Interviewer: What is the target?

Designer: It is a nuclear transport factor 2 family protein from a Chloroflexota bacterium, possibly a single domain of it. The site spans a helical surface, adjoining loops and a few strand residues, mixing hydrophobic and charged side chains.

Interviewer: The target sequence is: MDEPAVRSQAQAFCDALAAGDVDRAIEDFSPELRRNIGEVLALLPLPANEVAIDSIDHGGTGYNVILRLAGEVDEVMIQTRWKDRDGRPTIVEASHLSKTERAIPDAEADDEAAADGSA

The starting binder, a nanobody, is: QVQLVETGGGLVQAGGSLRLSCAASGNTFGILLMGWYRQAPGKQRELVAAILSKGTTQYADSVQGRFTISRDNAKNAVYLQMNSLTPEDTAVYFCNAIQSSRGSRYGTVAYWGQGTQVTVSS

Here is the predicted structure of the unmutated complex.
Amino acid sequence: MDEPAVRSQAQAFCDALAAGDVDRAIEDFSPELRRNIGEVLALLPLPANEVAIDSIDHGGTGYNVILRLAGEVDEVMIQTRWKDRDGRPTIVEASHLSKTERAIPDAEADDEAAADGSA
Amino acid sequence: QVQLVETGGGLVQAGGSLRLSCAASGNTFGILLMGWYRQAPGKQRELVAAILSKGTTQYADSVQGRFTISRDNAKNAVYLQMNSLTPEDTAVYFCNAIQSSRGSRYGTVAYWGQGTQVTVSS
């Protein structure tokens, strides 16, 4: 598995998210990620208006791919780790790097607990 | 905000069946995924089953073939049919929903129910 292969598969993942095709996007998830699928999806600003590869870096037995996702109310940077699974670049880990801009509070004026970001 | 209410838990004999229901209420627009997690005493919470809005499903290996998740989009409800139950299925079962920013206005948000106890006696 080389960087061009990872870039190609990561681009397909980004394209699926940008098209709103979440069912296709999760095909790139490892079984480990799928067992936590709700938590993984909660990292992503869905729907995403734009999804782009920010960087690709080789490390250890795989690649770290930073994705920039622009949603309707926020922009999120996600670190993903890609490893070869049966000849296919596959996402084995995902974590939140940053989030900018929150939803405008006009819709959620009554929800004081969520504003503290406890989860 | 989305509120999730689970029903259908209880005591059942090994080999028996239960059907869990979870109804979502409040602002339910943009729910992408609904599902079930469970937690037994002294164990980590684990995914049992999830279903996406287009019908894609995911199951834990330990329940594959015994449990079936289904969704009624008109009622904003998800169901878990649990067959061939064993004492190892004893846990609190939690409903979960993931809402898009189109619904939450705060980005993608996870919601959890209060949980319903399932106890399988030998």

How do they fit together?

Designer: Numbering runs sequentially along each chain, without an antibody scheme. The binder's CDR2 lies against target V22, D23, I26 and R34, while CDR1 touches I37 and L46. CDR3 reaches from target G38 and A42 to loop residues L44, L46, P47 and E72. All structures and binding effects here come from computation, not measurement. Each mutant carries one swap in the binder and is compared with the parent sequence, the best design so far.

Interviewer: Rank T108V against the parent sequence. Which binds more strongly?

Designer: Neither; they are predicted to be equivalent. In CDR3, T108 rests on target A42 and hydrogen-bonds to the backbone of L44 and L46. Valine has a similar shape without the hydroxyl, so it loses those bonds but packs against A42 and L46. The packing may offset the loss.

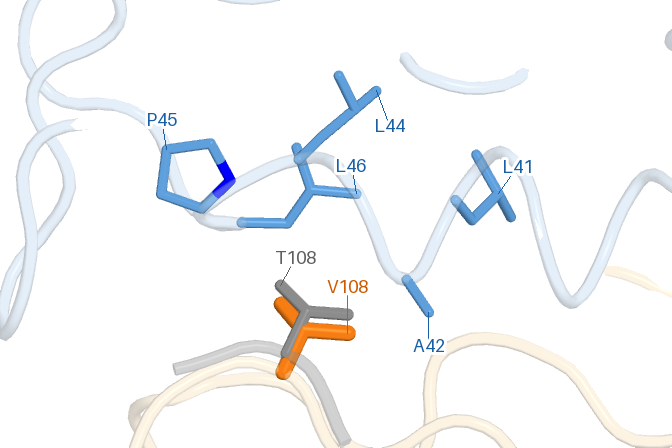
T108V beside target L41, A42 and L44 to L46, with the old side chain gray, the new one orange and target residues blue. Dashes in these pictures mark polar contacts in a single prediction; the text follows the consensus of the predictions, so the two can differ.

Interviewer: Is binding diminished in the K54D mutant?

Designer: Yes, predicted binding drops. K54 in CDR2 lies against target D23, and with aspartate there the binder has no reliable placement. Putting a negative charge beside an acidic residue plausibly causes repulsion.

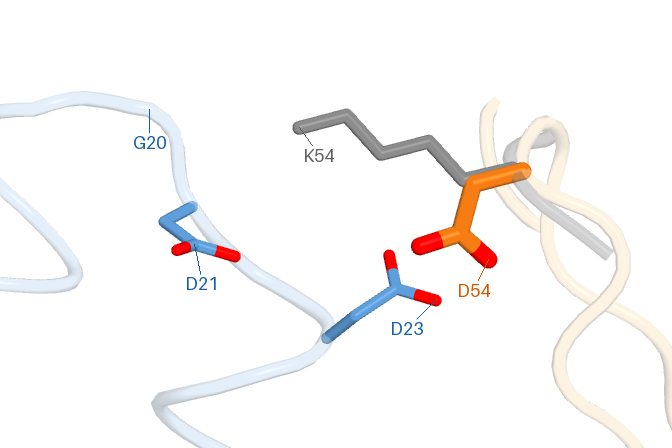
K54D laid onto the parent's pose, with target G20, D21 and D23.

Interviewer: True or false: G107N strengthens binding.

Designer: False; predicted binding is essentially unchanged. G107 in CDR3 grazes target V73 and D74, whereas asparagine grazes L46, and the binder shifts. Its G55 gains a backbone hydrogen bond to target D23, and its R105 reaches V73 and E101, but its R102 loses P47 and a salt bridge with E72. Those changes may cancel.

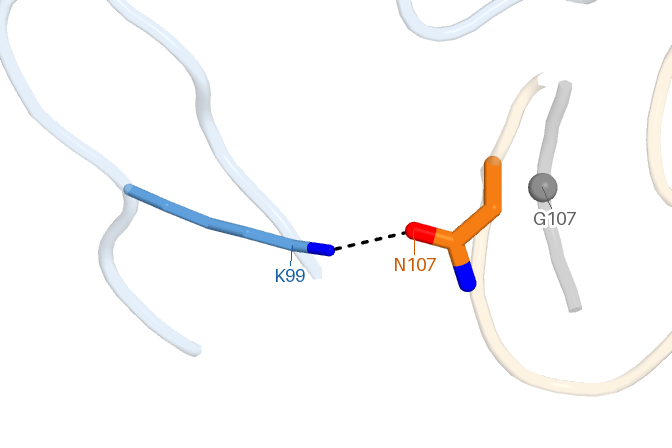
G107N with target K99, the parent laid onto the new pose.

Interviewer: My budget only covers mutants that improve binding. Does Y106R qualify?

Designer: It qualifies; computed binding goes up. Y106 in CDR3 only brushes target V73 and K99, and arginine only brushes V73, so local contacts don't explain it. Farther away, binder Q58 gains a hydrogen bond to target R34, and framework D61 a salt bridge with target R35. A positive charge may also suit this generally acidic target. Y106R joins the parent sequence.

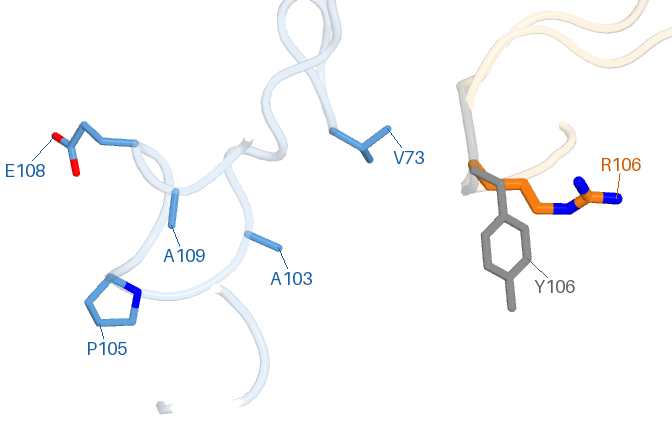
Y106R with target V73, A103, P105, E108 and A109.

Interviewer: How does R102Y compare with that new parent in affinity?

Designer: It falls short in the prediction. R102 in CDR3 lies against target P47 and E72, forming a salt bridge with the glutamate. Tyrosine keeps only P47, and the pose moves. A neutral ring seems a poor substitute for a flexible, positive side chain here.

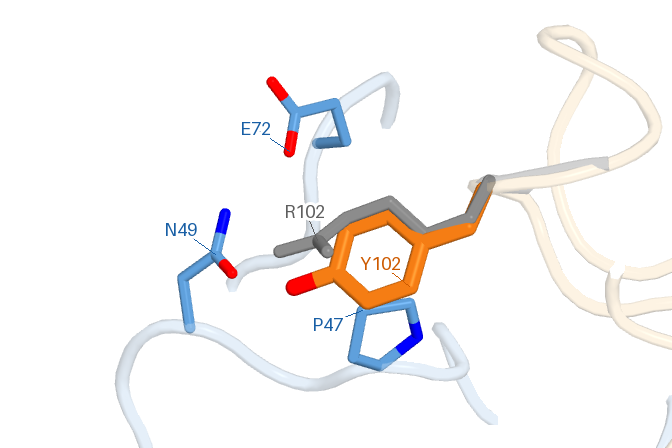
R102Y with target P47, N49 and E72, the parent laid onto the new pose.

Interviewer: Which ranks higher, T108I or the parent?

Designer: The parent is predicted to bind more strongly. Like valine, isoleucine exchanges threonine's hydrogen bonds for packing on target A42 and L46. This time the binder shifts, its Q58 loses the hydrogen bond to target R34, and its R105 pairs with target D110. Since valine is tolerated, the extra bulk on a branched side chain may be the trouble.

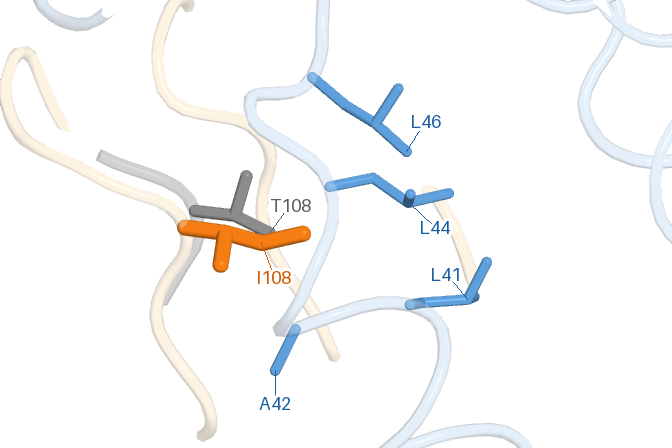
T108I with target L41, A42, L44 and L46, the parent laid onto the new pose.

Interviewer: Does L32M diminish binding?

Designer: Yes, the modelled binding is weaker. Leucine and methionine at this CDR1 position both touch target L46, and framework L47 even gains contact with target I37. The contacts don't account for the decline, though the more flexible methionine may fit less snugly.

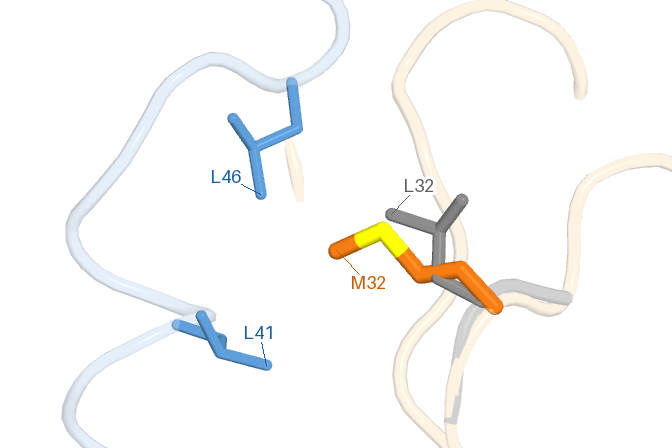
L32M with target L41 and L46, the parent laid onto the new pose.

Interviewer: True or false: R102F makes binding stronger.

Designer: False; it is expected to weaken. Phenylalanine still lies against target P47 and E72, but cannot form arginine's salt bridge. Covering the same residues is apparently not enough.

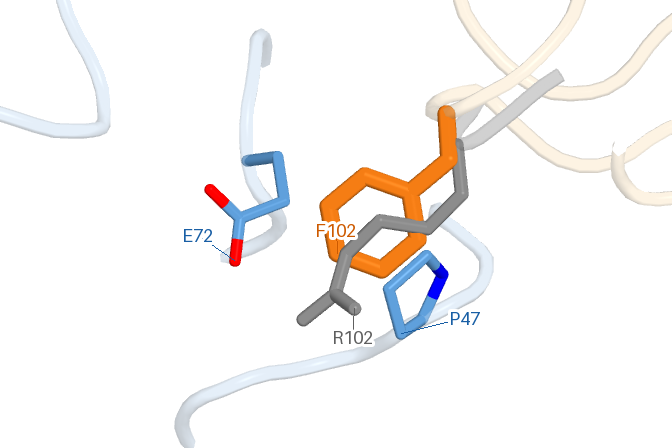
R102F with target P47 and E72.

Interviewer: Does R102K earn a place in my budget?

Designer: It doesn't; predicted binding is flat. Lysine keeps target P47 but loses the direct contact and salt bridge with E72. That bridge therefore looks dispensable, and what matters may be a flexible side chain carrying positive charge near the glutamate. The parent keeps arginine.

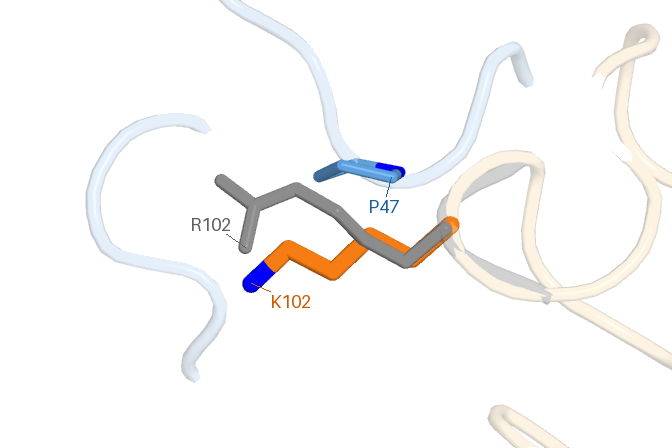
R102K with target P47, the parent laid onto the new pose.

Interviewer: How does the affinity of G107W compare with the parent's?

Designer: It is predicted to be lower. Where glycine skims target V73 and D74, tryptophan settles on P45 and the binder moves. Its S100 gains packing on target L46, but its S101 loses a hydrogen bond to that residue's backbone, and its R102 leaves P47 and E72. Asparagine is tolerated here, so the large ring probably displaces CDR3 too much.

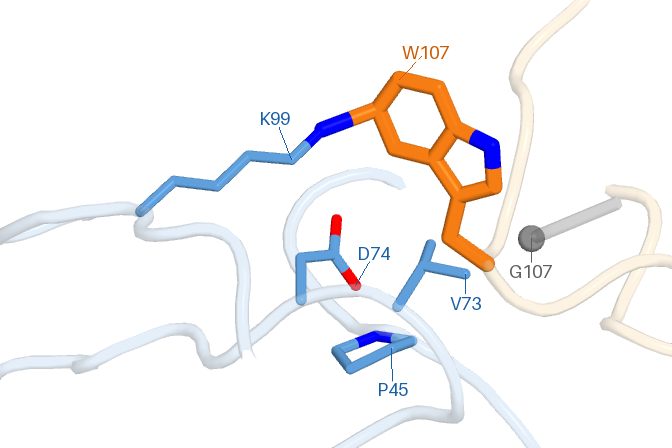
G107W with target P45, V73, D74 and K99.

Interviewer: Rank L52H against the parent.

Designer: The parent comes out stronger in the prediction. L52 in CDR2 nestles against target V22, D23 and I26, while the histidine mutant has no dependable pose. A polar ring likely suits that largely hydrophobic patch less well than leucine.

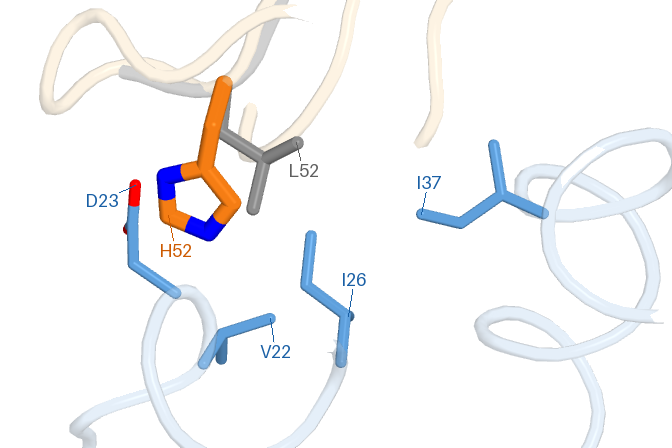
L52H laid onto the parent's pose, with target V22, D23, I26 and I37.

Interviewer: Is binding reduced by S101H?

Designer: Yes, computed binding is reduced. S101 in CDR3 hydrogen-bonds to the backbone of target L46 through both its backbone and its side chain. Histidine merely brushes L46 and P47. The binder shifts, gaining contacts at target V22 and D23 but losing others at R34, G38 and A42. A small side chain probably lets the two backbones approach.

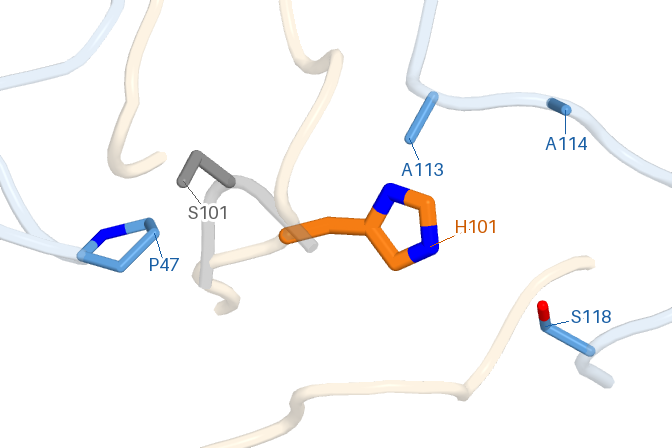
S101H with target P47, A113, A114 and S118, the parent laid onto the new pose.

Interviewer: True or false: I98G improves binding.

Designer: False; predicted binding is far weaker. I98 in CDR3 sits against target G38, and the glycine mutant has no trustworthy placement. A glycine in a helix leaves room for a partner's side chain, so removing the isoleucine probably leaves a gap and may also loosen CDR3.

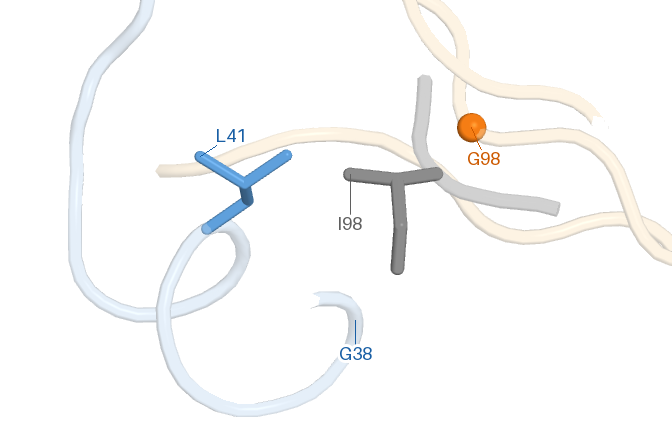
I98G with target G38 and L41.

Interviewer: On my budget, does R102H qualify?

Designer: It doesn't; expected binding goes down. Histidine keeps target P47 and E72, with a hydrogen bond to E72 replacing the salt bridge. It is mostly uncharged at neutral pH, so this fits a preference for flexible, positive side chains over rings.

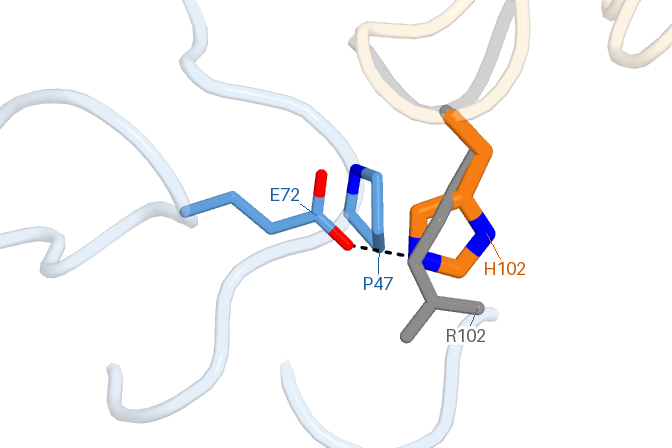
R102H with target P47 and E72.

Interviewer: Where does Q58I stand in affinity against the parent?

Designer: It is predicted to outperform it. Q58 in CDR2 touches and hydrogen-bonds to target R34. Isoleucine gives up the bond, stays against R34 and adds I37. Hydrophobic packing on that isoleucine and the arginine's carbon chain seems worth more than the polar contact. The parent now carries Y106R+Q58I.

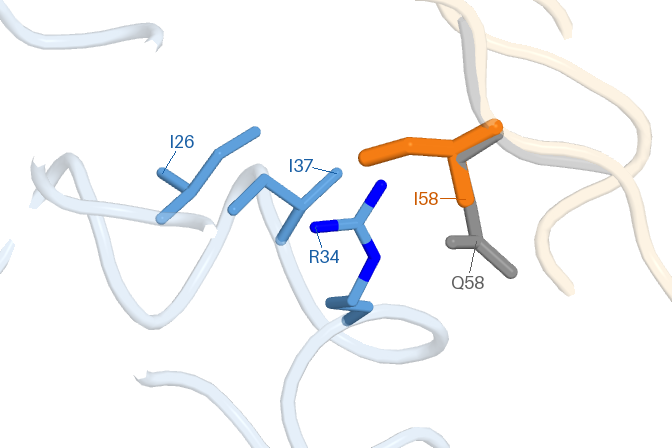
Q58I with target I26, R34 and I37, the parent laid onto the new pose.

Interviewer: Which binds more strongly, T108M or this parent?

Designer: Neither; the predictions look alike. Methionine trades threonine's hydrogen bonds and target A42 contact for packing on L41 and L46. Binder I98 also reaches target L41, while binder R102 loses packing on E72. An unbranched chain may adapt where isoleucine cannot, although the parents differ. Threonine stays.

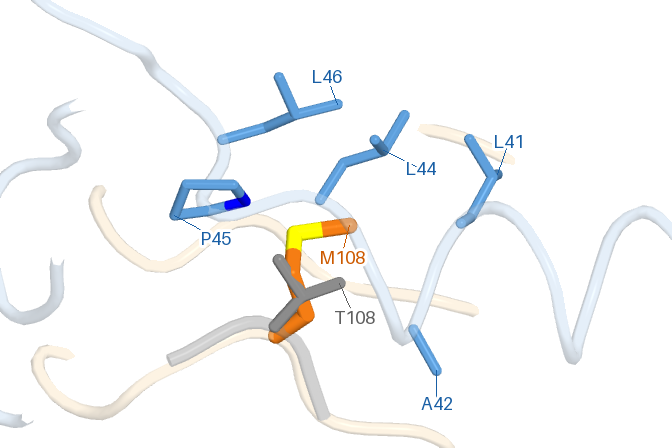
T108M with target L41, A42 and L44 to L46.

Interviewer: Is binding diminished with S100A?

Designer: No, predicted binding is enhanced. Serine and alanine at this CDR3 position both just skim target L46 and P47, but the pose shifts. Binder K54 gains target D21, and the backbones of binder K54 and G55 hydrogen-bond to D23. Meanwhile binder T108 loses target A42 and its bonds to L44 and L46. Dropping a hydroxyl beside hydrophobic residues may allow better seating, though that link is uncertain. S100A is carried forward.

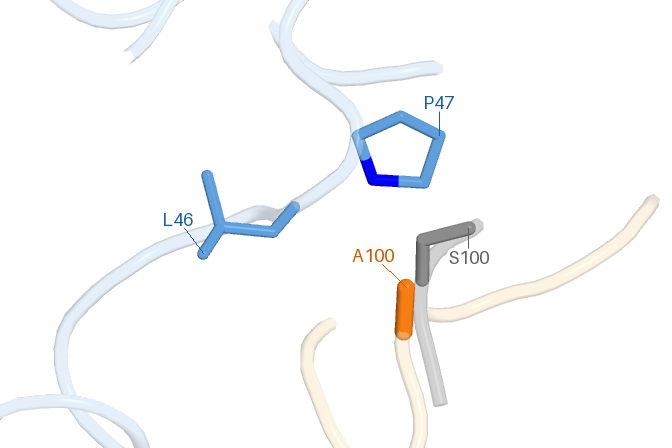
S100A with target L46 and P47.

Interviewer: True or false: T28I strengthens binding.

Designer: False; computed binding stays about the same. Neither threonine nor isoleucine at this CDR1 position makes lasting contact with the target, so the added hydrophobic surface has no evident partner. The swap is not kept.

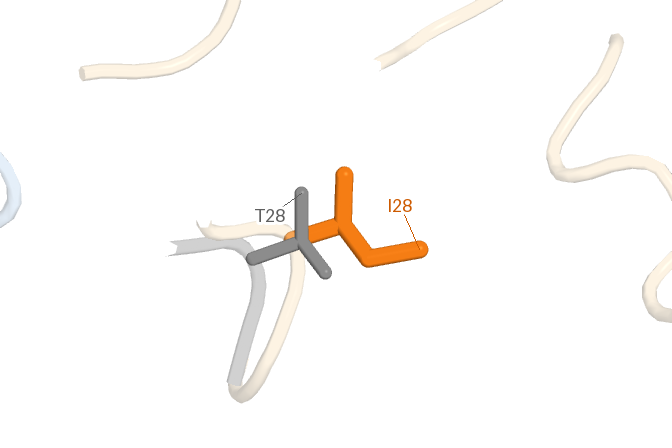
T28I, with no target residue near enough to draw.

Interviewer: Which design comes out best overall?

Designer: The one with Y106R+Q58I+S100A. It is predicted to bind far better than the start, with moderate confidence in the modelled interface. Its sequence is: QVQLVETGGGLVQAGGSLRLSCAASGNTFGILLMGWYRQAPGKQRELVAAILSKGTTIYADSVQGRFTISRDNAKNAVYLQMNSLTPEDTAVYFCNAIQASRGSRRGTVAYWGQGTQVTVSS

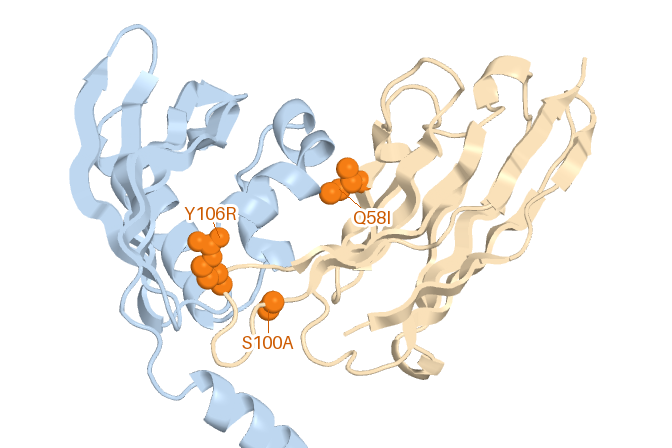
The final complex, with the target pale blue, the binder pale orange and the side chains that differ from the start as orange spheres.

Interviewer: What does this target want from a binder?

Designer: The predictions favor hydrophobic side chains along its helices: binder L52 on target V22 and I26, binder I58 on I26, R34 and I37, and binder I98 on G38 and L41. Around target L46, they favor leucine at binder position 32, alanine at 100 and serine at 101, which bonds to the target backbone.

Complementary charges border that core. In the final model, binder K54 pairs with target D21, binder D61 with R35 and binder R106 with E101, although target K99 is also near that arginine. Binder position 102 does best with arginine or lysine, even without a steady salt bridge. The backbone of CDR2 and the binder's T56 supply hydrogen bonds to target D23.

In the binder, the predictions argue against aspartate at 54, rings at 52, 101 or 102, tryptophan at 107, methionine at 32 and isoleucine at 108. Above all, they favor keeping the side chain of I98 against the target's helix.